Single substitutions in a minibinder against a biotin/lipoyl-binding carrier protein

The target, a biotin/lipoyl-binding carrier protein from Actinomycetes: MAARERVSHRYAAKRNPTSKETGMSDEIRAEMVANVWKITTEVGAEVSEGDTLVILESMKMEIPVVAESEGTVSRIAVNEGDVVQEGDLIAVIG

The starting design, a minibinder of 63 residues: PSVLEMLERIAAAPFEEARSGYRWLERQLRRLGRRGEMSPREAREFRRLVREELDELEEAERQ

Structure prediction before any mutation:
């Protein structure tokens, strides 16, 4: 239902003025108040866009946190059982 | 879950969870509309409802 349009012109956005010389990475942050229910990846793992990194729980719903780009997980900033707030860092890709 | 189911769960949550949940849902609806997974008209209508609920929630907290 819905996944067919995940492709946008992301390659153009990723190729635009990303500054690799500054160590650019993709920071994945919490978008809501939630509990960290399960961490499904690990530092060093290779991921692609759409791969689940962490599953959060809030409002009795499971909320998957997914990678938005291809890369290697370089950091996981949360632990299972943690409570996160909007803006809290969850993981870094790259 | 459907948008209506998500709205029901958010509305039943404590203030801080509900506020963050409405903000999150508004962003999800914007994404779905941009990706063509929901018609832009439907996405705008749901986002308007979500914004109204969030405004009402924040106003009630001031009382």
């Amino acid at each position: 239902m819905a996944a067919r349009e995940r492709v946008s012109h992301r390659y153009a956005a990723k190729r635009n003025p990303t500054s690799k010389e500054t160590g650019m990475s993709d920071e994945i942050r919490a978008e809501m108040v939630a509990n960290v229910w399960k961490i499904t990846t690990e530092v060093g793992a290779e991921v692609s866009e759409g791969d689940t990194l962490v599953i959060l729980e809030s409002m009795k719903m499971e909320i998957p946190v997914v990678a938005e780009s291809e890369g290697t997980v370089s950091r996981i900033a949360v632990n299972e059982g943690d409570v996160v707030q909007e803006g809290d860092l969850i993981a870094v890709i790259g | 879950p459907s948008v209506l189911e998500m709205l029901e769960r958010i509305a039943a949550a404590p203030f801080e969870e509900a506020r963050s949940g409405y903000r999150w849902l508004e962003r999800q609806l914007r994404r779905l509309g941009r990706r063509g997974e929901m018609s832009p008209r439907e996405a705008r209508e749901f986002r308007r409802l979500v914004r109204e609920e969030l405004d009402e929630l924040e106003e009630a907290e001031r009382q």

The site combines a nonpolar patch, made of target M32, V33, M59, M61 and I63, with the acidic target residues E31 and E86. At the start, binder M6, R9 and I10 on helix 1 lie against target M59 or M61. On helix 2, binder S20 and W24 cover the rest of the patch, while R23, R27 and R31 form salt bridges with the target glutamates.

All structures and outcomes here come from computation, and no affinity has been measured. Each trial makes one substitution in the parent, the best binder design so far.

Binder P1, in the N-terminal loop, only grazes target M61. If the P1M variant were built, would it beat the parent at binding the target? The prediction is yes, and P1M is carried forward. The methionine rests on target M61 and the pose shifts, bringing binder I10 onto target M61 and binder A13 and E17 onto target M59. This wider packing may outweigh the polar contacts that binder R27 loses.

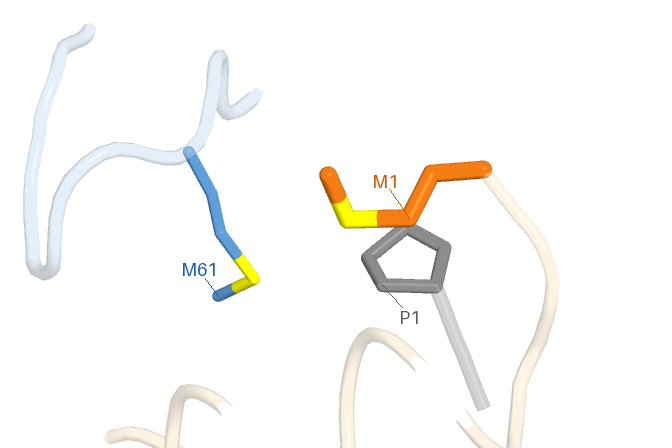
P1M beside target M61, with the old side chain gray, the new one orange and target residues blue. Here and below, any dashes link polar atoms that lie close in one sampled model; the text follows the consensus of the predictions, so the two can differ.

Binder I10, on helix 1, lies against target M59 and M61. Does I10L make this a better binder? No, it is predicted to make a far worse one. The variant cannot be placed reliably on the target. Leucine matches isoleucine in size and is similarly nonpolar, so side-chain shape probably matters here.

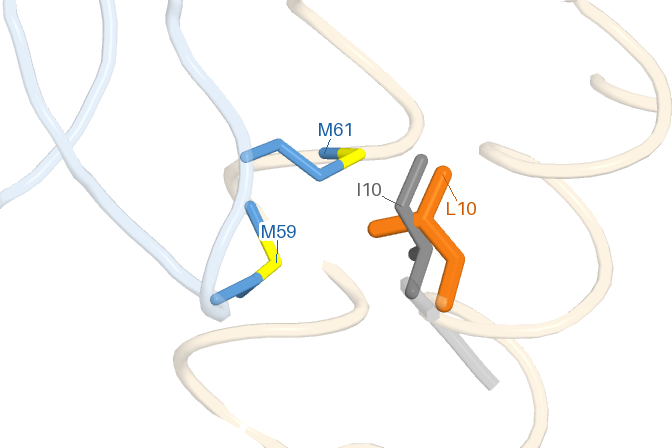
I10L overlaid on the parent's pose, with target M59 and M61.

Binder R35, on helix 2, rests on target E49 and G50. What is the expected binding outcome of R35Q? Probably greatly diminished binding. No dependable bound arrangement emerges. Glutamine is shorter and neutral, so it may forfeit both reach and attraction to the acidic target E49.

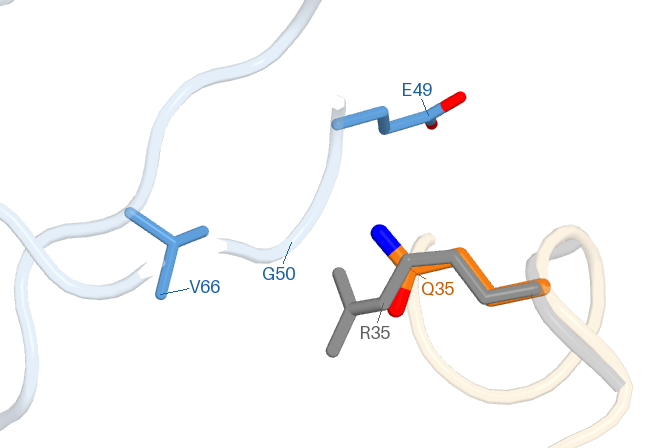
R35Q overlaid on the parent's pose, with target E49, G50 and V66.

Binder L7, on helix 1, has no lasting contact with the target. What happens to binding when the binder carries L7M? Predicted binding improves, and the parent becomes P1M/L7M. The methionine makes no lasting contact either, so the contacts do not explain the gain.

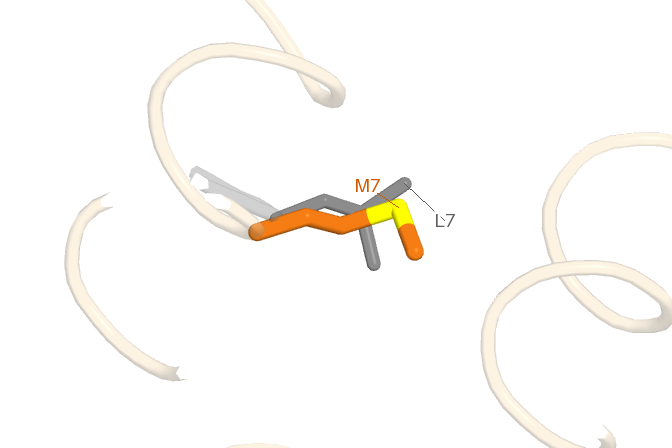
L7M, with no target residue close enough to draw.

Binder M38 sits in a loop and does not consistently touch the target. Does binding get worse or better with M38P? Much worse, according to the prediction. Proline adds no contact, and binder R35 loses its packing against target E49. Proline restricts the backbone, which may disturb the nearby end of helix 2.

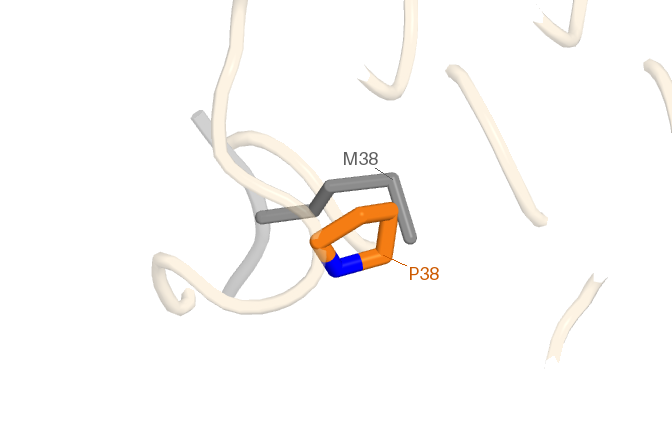
M38P, with no target residue within drawing range.

Binder W24, on helix 2, lies across target E31, M32 and I63. Would a W24H variant bind better than the parent? Probably not; it is expected to fall short. Histidine hydrogen-bonds to target E31 and still meets target M32 and I63, but binder R27 stops packing against target E31. The smaller, more polar ring likely suits this largely nonpolar surface less well.

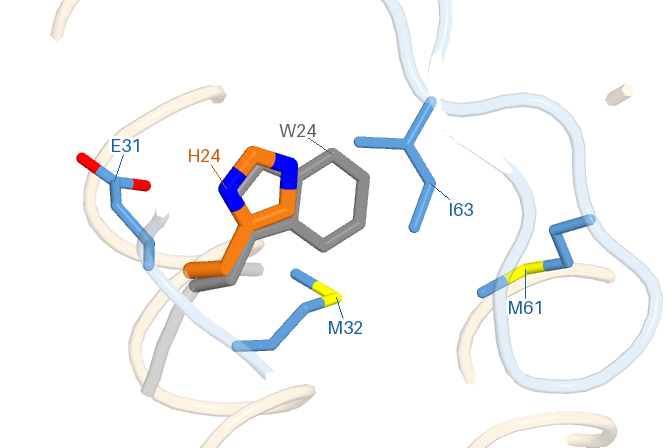
W24H among target E31, M32, M61 and I63.

Binder Y22, on helix 2, makes no regular contact with the target. Does Y22L make a better binder? No, the modelled binding is worse. Leucine also stays clear of the target, leaving the loss unexplained by interface contacts.

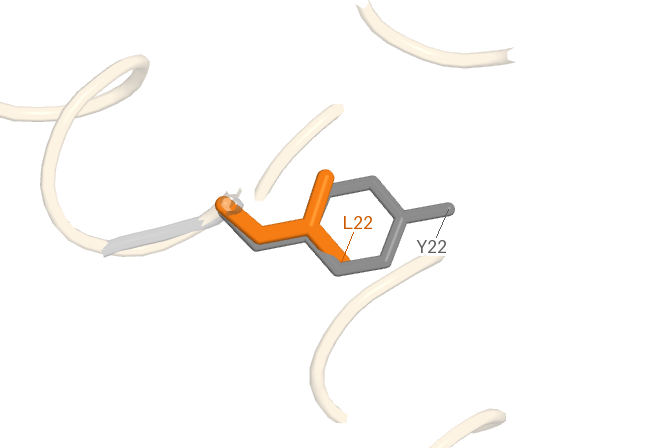
Y22L with the parent overlaid on the new pose and no target residue near enough to show.

Binder M1, at the N-terminus, rests on target M61. What binding outcome is expected from M1P, which restores the starting residue? Sharply diminished binding is predicted. Proline keeps no stable contact with the target. As in the first trial, a flexible nonpolar side chain that reaches target M61 appears useful.

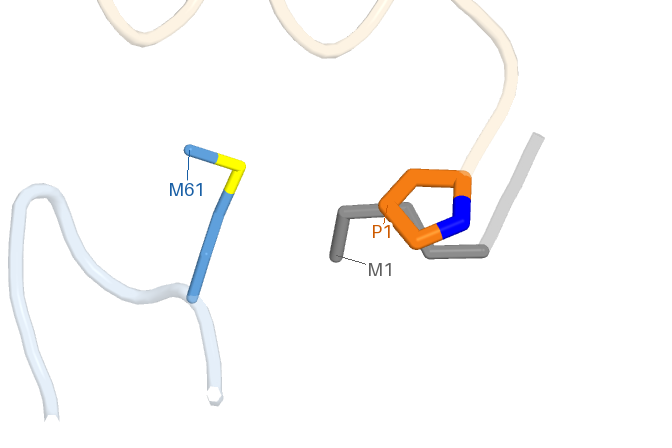
M1P beside target M61.

Binder R31, on helix 2, forms salt bridges with target E31 and E68. What happens to binding with R31A? It is predicted to deteriorate badly. Alanine has no lasting target contact, and binder I10 and A13 come away from target M61 and M59, respectively. Binder S20 moves its hydrogen bond from target E86 to the backbone of target V33, while binder R23 gains a salt bridge to target E86. Losing a positive charge beside the glutamates is a plausible cause of the decline.

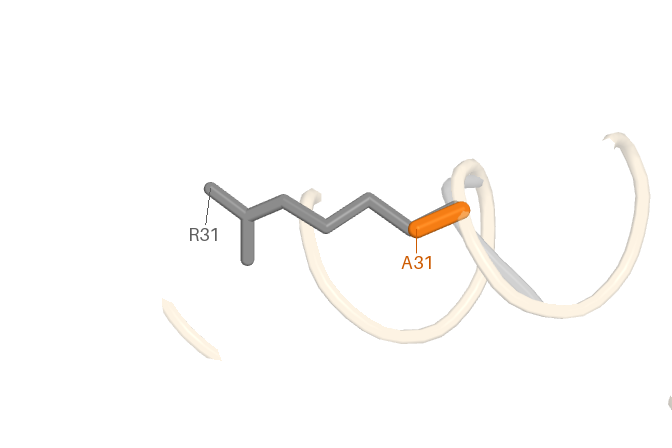
R31A with the parent overlaid on the new pose and no target residue close enough to draw.

The parent retains R31, paired with target E31 and E68. Is binding worse or better with R31H? Far worse, by the computation. Histidine only brushes target E68. Being shorter and mostly uncharged at neutral pH, it probably offers little attraction to this acidic area.

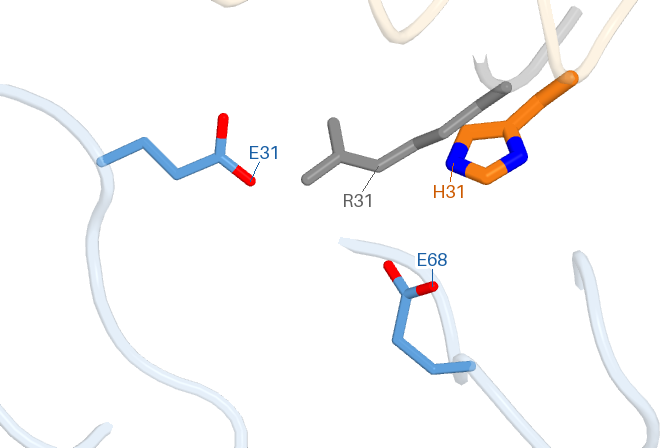
R31H with target E31 and E68.

Binder W24 still covers target E31, M32 and I63. If built, would the W24Y variant outdo the parent at binding? Probably not; it is predicted to fall far short. Tyrosine meets the same residues, and binder R23 gains a salt bridge to target E86, but binder I10 leaves target M61. The shape of tryptophan's double ring may matter, although the contacts do not clearly explain why tyrosine fares worse than histidine.

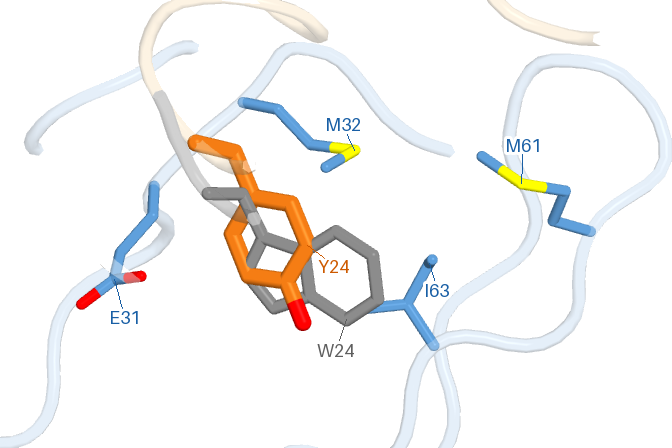
W24Y among target E31, M32, M61 and I63.

Binder E17, on helix 2, leans on target V33. Does E17M make this a better binder? No, predicted binding is about the same, so the parent stays. Methionine keeps that contact and adds target M59. Extra nonpolar contact alone seems to bring no benefit here.

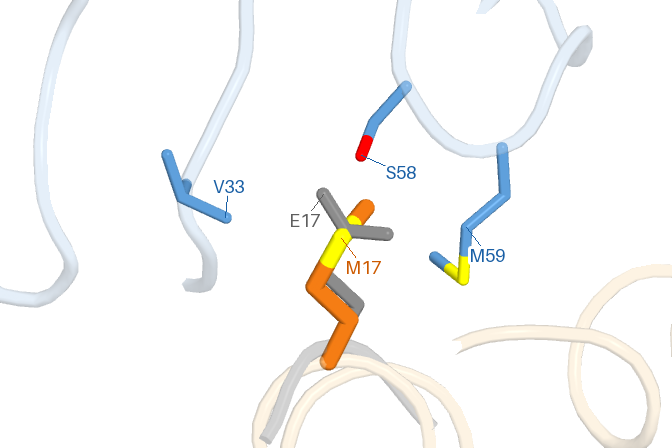
E17M with target V33, S58 and M59.

Binder R34, on helix 2, just skims target E49 and E68. What is the expected effect of R34E on binding? Probably a large loss. Glutamate has no persistent target contact, and the pose shifts. Binder S20 loses its hydrogen bond to target E86, and binder R35 comes off target E49. The reversed charge likely repels the neighbouring target glutamates, since charges act beyond touching distance.

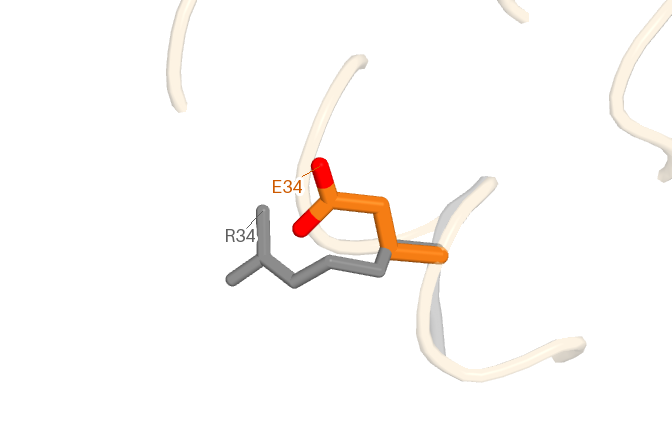
R34E with the parent overlaid on the new pose and no target residue in drawing range.

Binder R31 bridges to target E31 and E68 in the parent. What happens to binding when the binder carries R31T? Computed binding deteriorates steeply. The variant has no reliable placement, so its contacts cannot be read. Threonine is short and neutral, which again suggests a need for positive charge here.

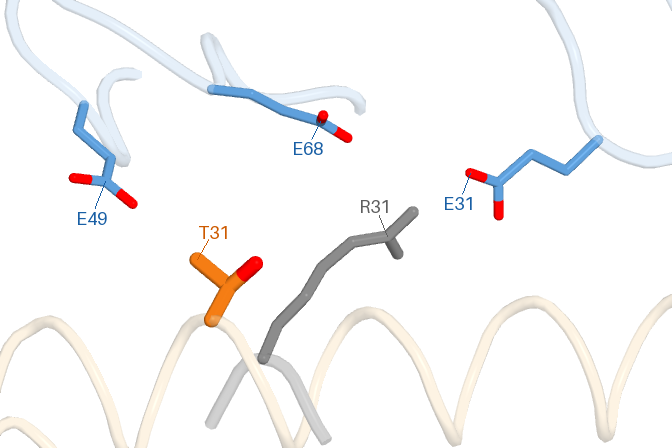
R31T with target E31, E49 and E68.

Binder S20, on helix 2, sits against target M32 and hydrogen-bonds to target E86. Does binding get worse or better with S20K? It is expected to get much worse. Lysine makes only glancing contact with target E86, and binder R27 no longer packs against target E31. Despite its complementary charge, lysine may be too long for this position.

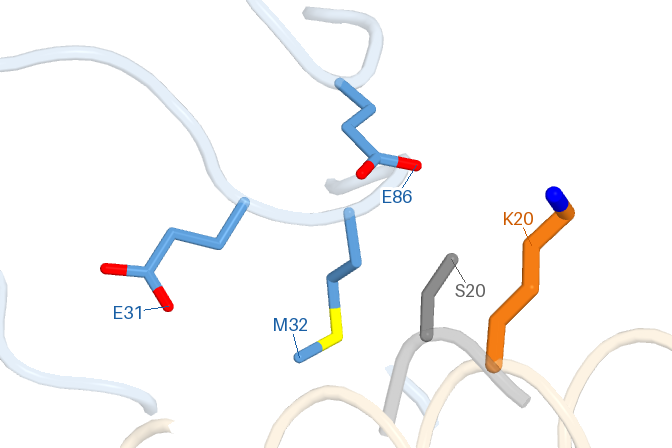
S20K with target E31, M32 and E86.

Binder I10, on helix 1, touches target M59 and M61. Would an I10W variant beat the parent at binding? Yes, according to the prediction, and the parent becomes P1M/L7M/I10W. Tryptophan spreads over target M32, S58, M59, M61 and I63 and hydrogen-bonds to target S58. As the pose shifts, binder E17 gains hydrogen bonds to target S58 and the M59 backbone, and binder R9 moves its hydrogen bond from the backbone of target K60 to that of M59. Binder S20 loses its hydrogen bond to target E86, and binder R27 its packing against target E31. The broad ring, with its hydrogen-bond donor, probably fits this patch well enough to outweigh those losses.

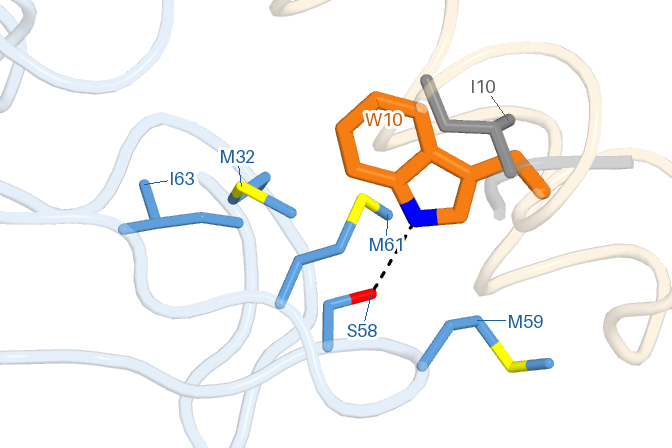
I10W with the parent overlaid on the new pose, among target M32, S58, M59, M61 and I63.

In this parent, binder R31 forms a salt bridge with target E31 alone. Does R31K make a better binder? No, modelled binding is about level, and arginine is kept. Lysine scarcely meets target E31, the pose shifts, and binder R27 loses its salt bridge to target E86. Positive charge may matter more than a particular salt bridge, although the neutral replacements were tried in a different parent.

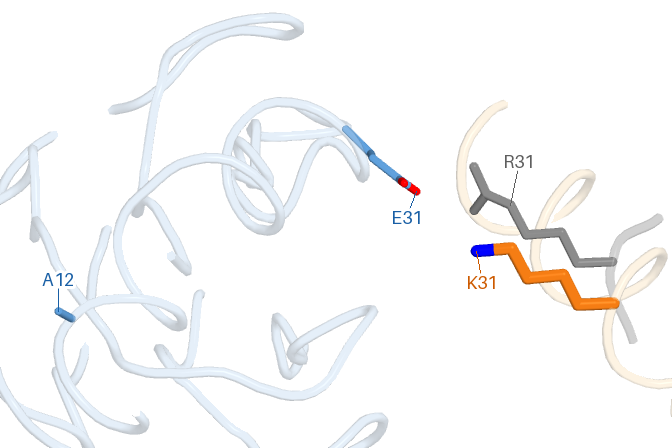
R31K with target A12 and E31.

Binder R23, on helix 2, forms a salt bridge with target E86. What is the expected binding outcome of R23M? Probably diminished binding. Methionine holds no lasting contact with the target, and the pose shifts. The lost charge pairing is the likely cost.

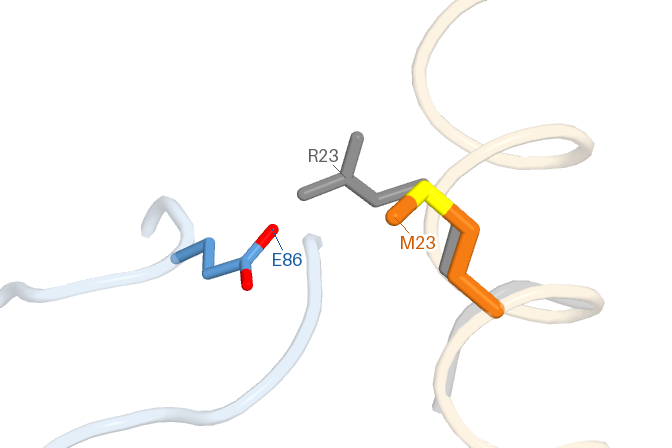
R23M beside target E86.

The best design overall is P1M/L7M/I10W, which has a confidently modelled interface and is predicted to bind far better than the start.

Its sequence: MSVLEMMERWAAAPFEEARSGYRWLERQLRRLGRRGEMSPREAREFRRLVREELDELEEAERQ

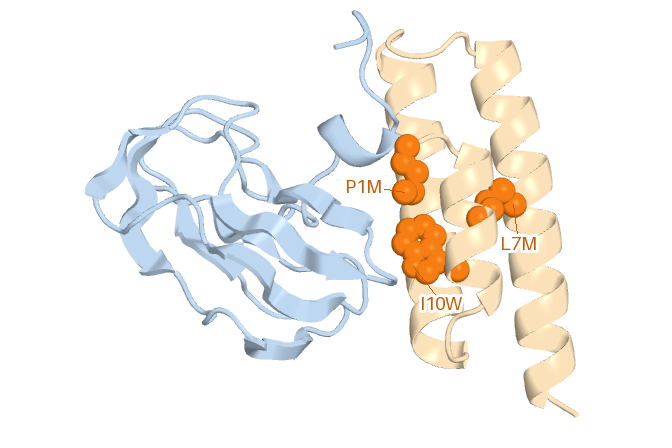
The whole final complex, with the target pale blue, the binder pale orange and the P1M/L7M/I10W side chains as orange spheres.

Against this target, the predictions favor broad, well-fitted coverage of the methionine-rich patch. Tryptophans at binder positions 10 and 24 provide much of it, with methionine at position 1 reaching target M61. Binder R9 and E17 add hydrogen bonds around target S58 and M59, and small serine is preferred to lysine at binder position 20.

Along helix 2, the predictions favor positive charge facing the target's glutamates: arginine at binder positions 23, 34 and 35, and arginine or lysine at 31. They also favor binder M7, Y22 and M38, though none consistently touches the target. The changes they disfavor in the binder are neutralizing or reversing those charges, smaller rings at 24, leucine at 10 or 22, and proline at 1 or 38.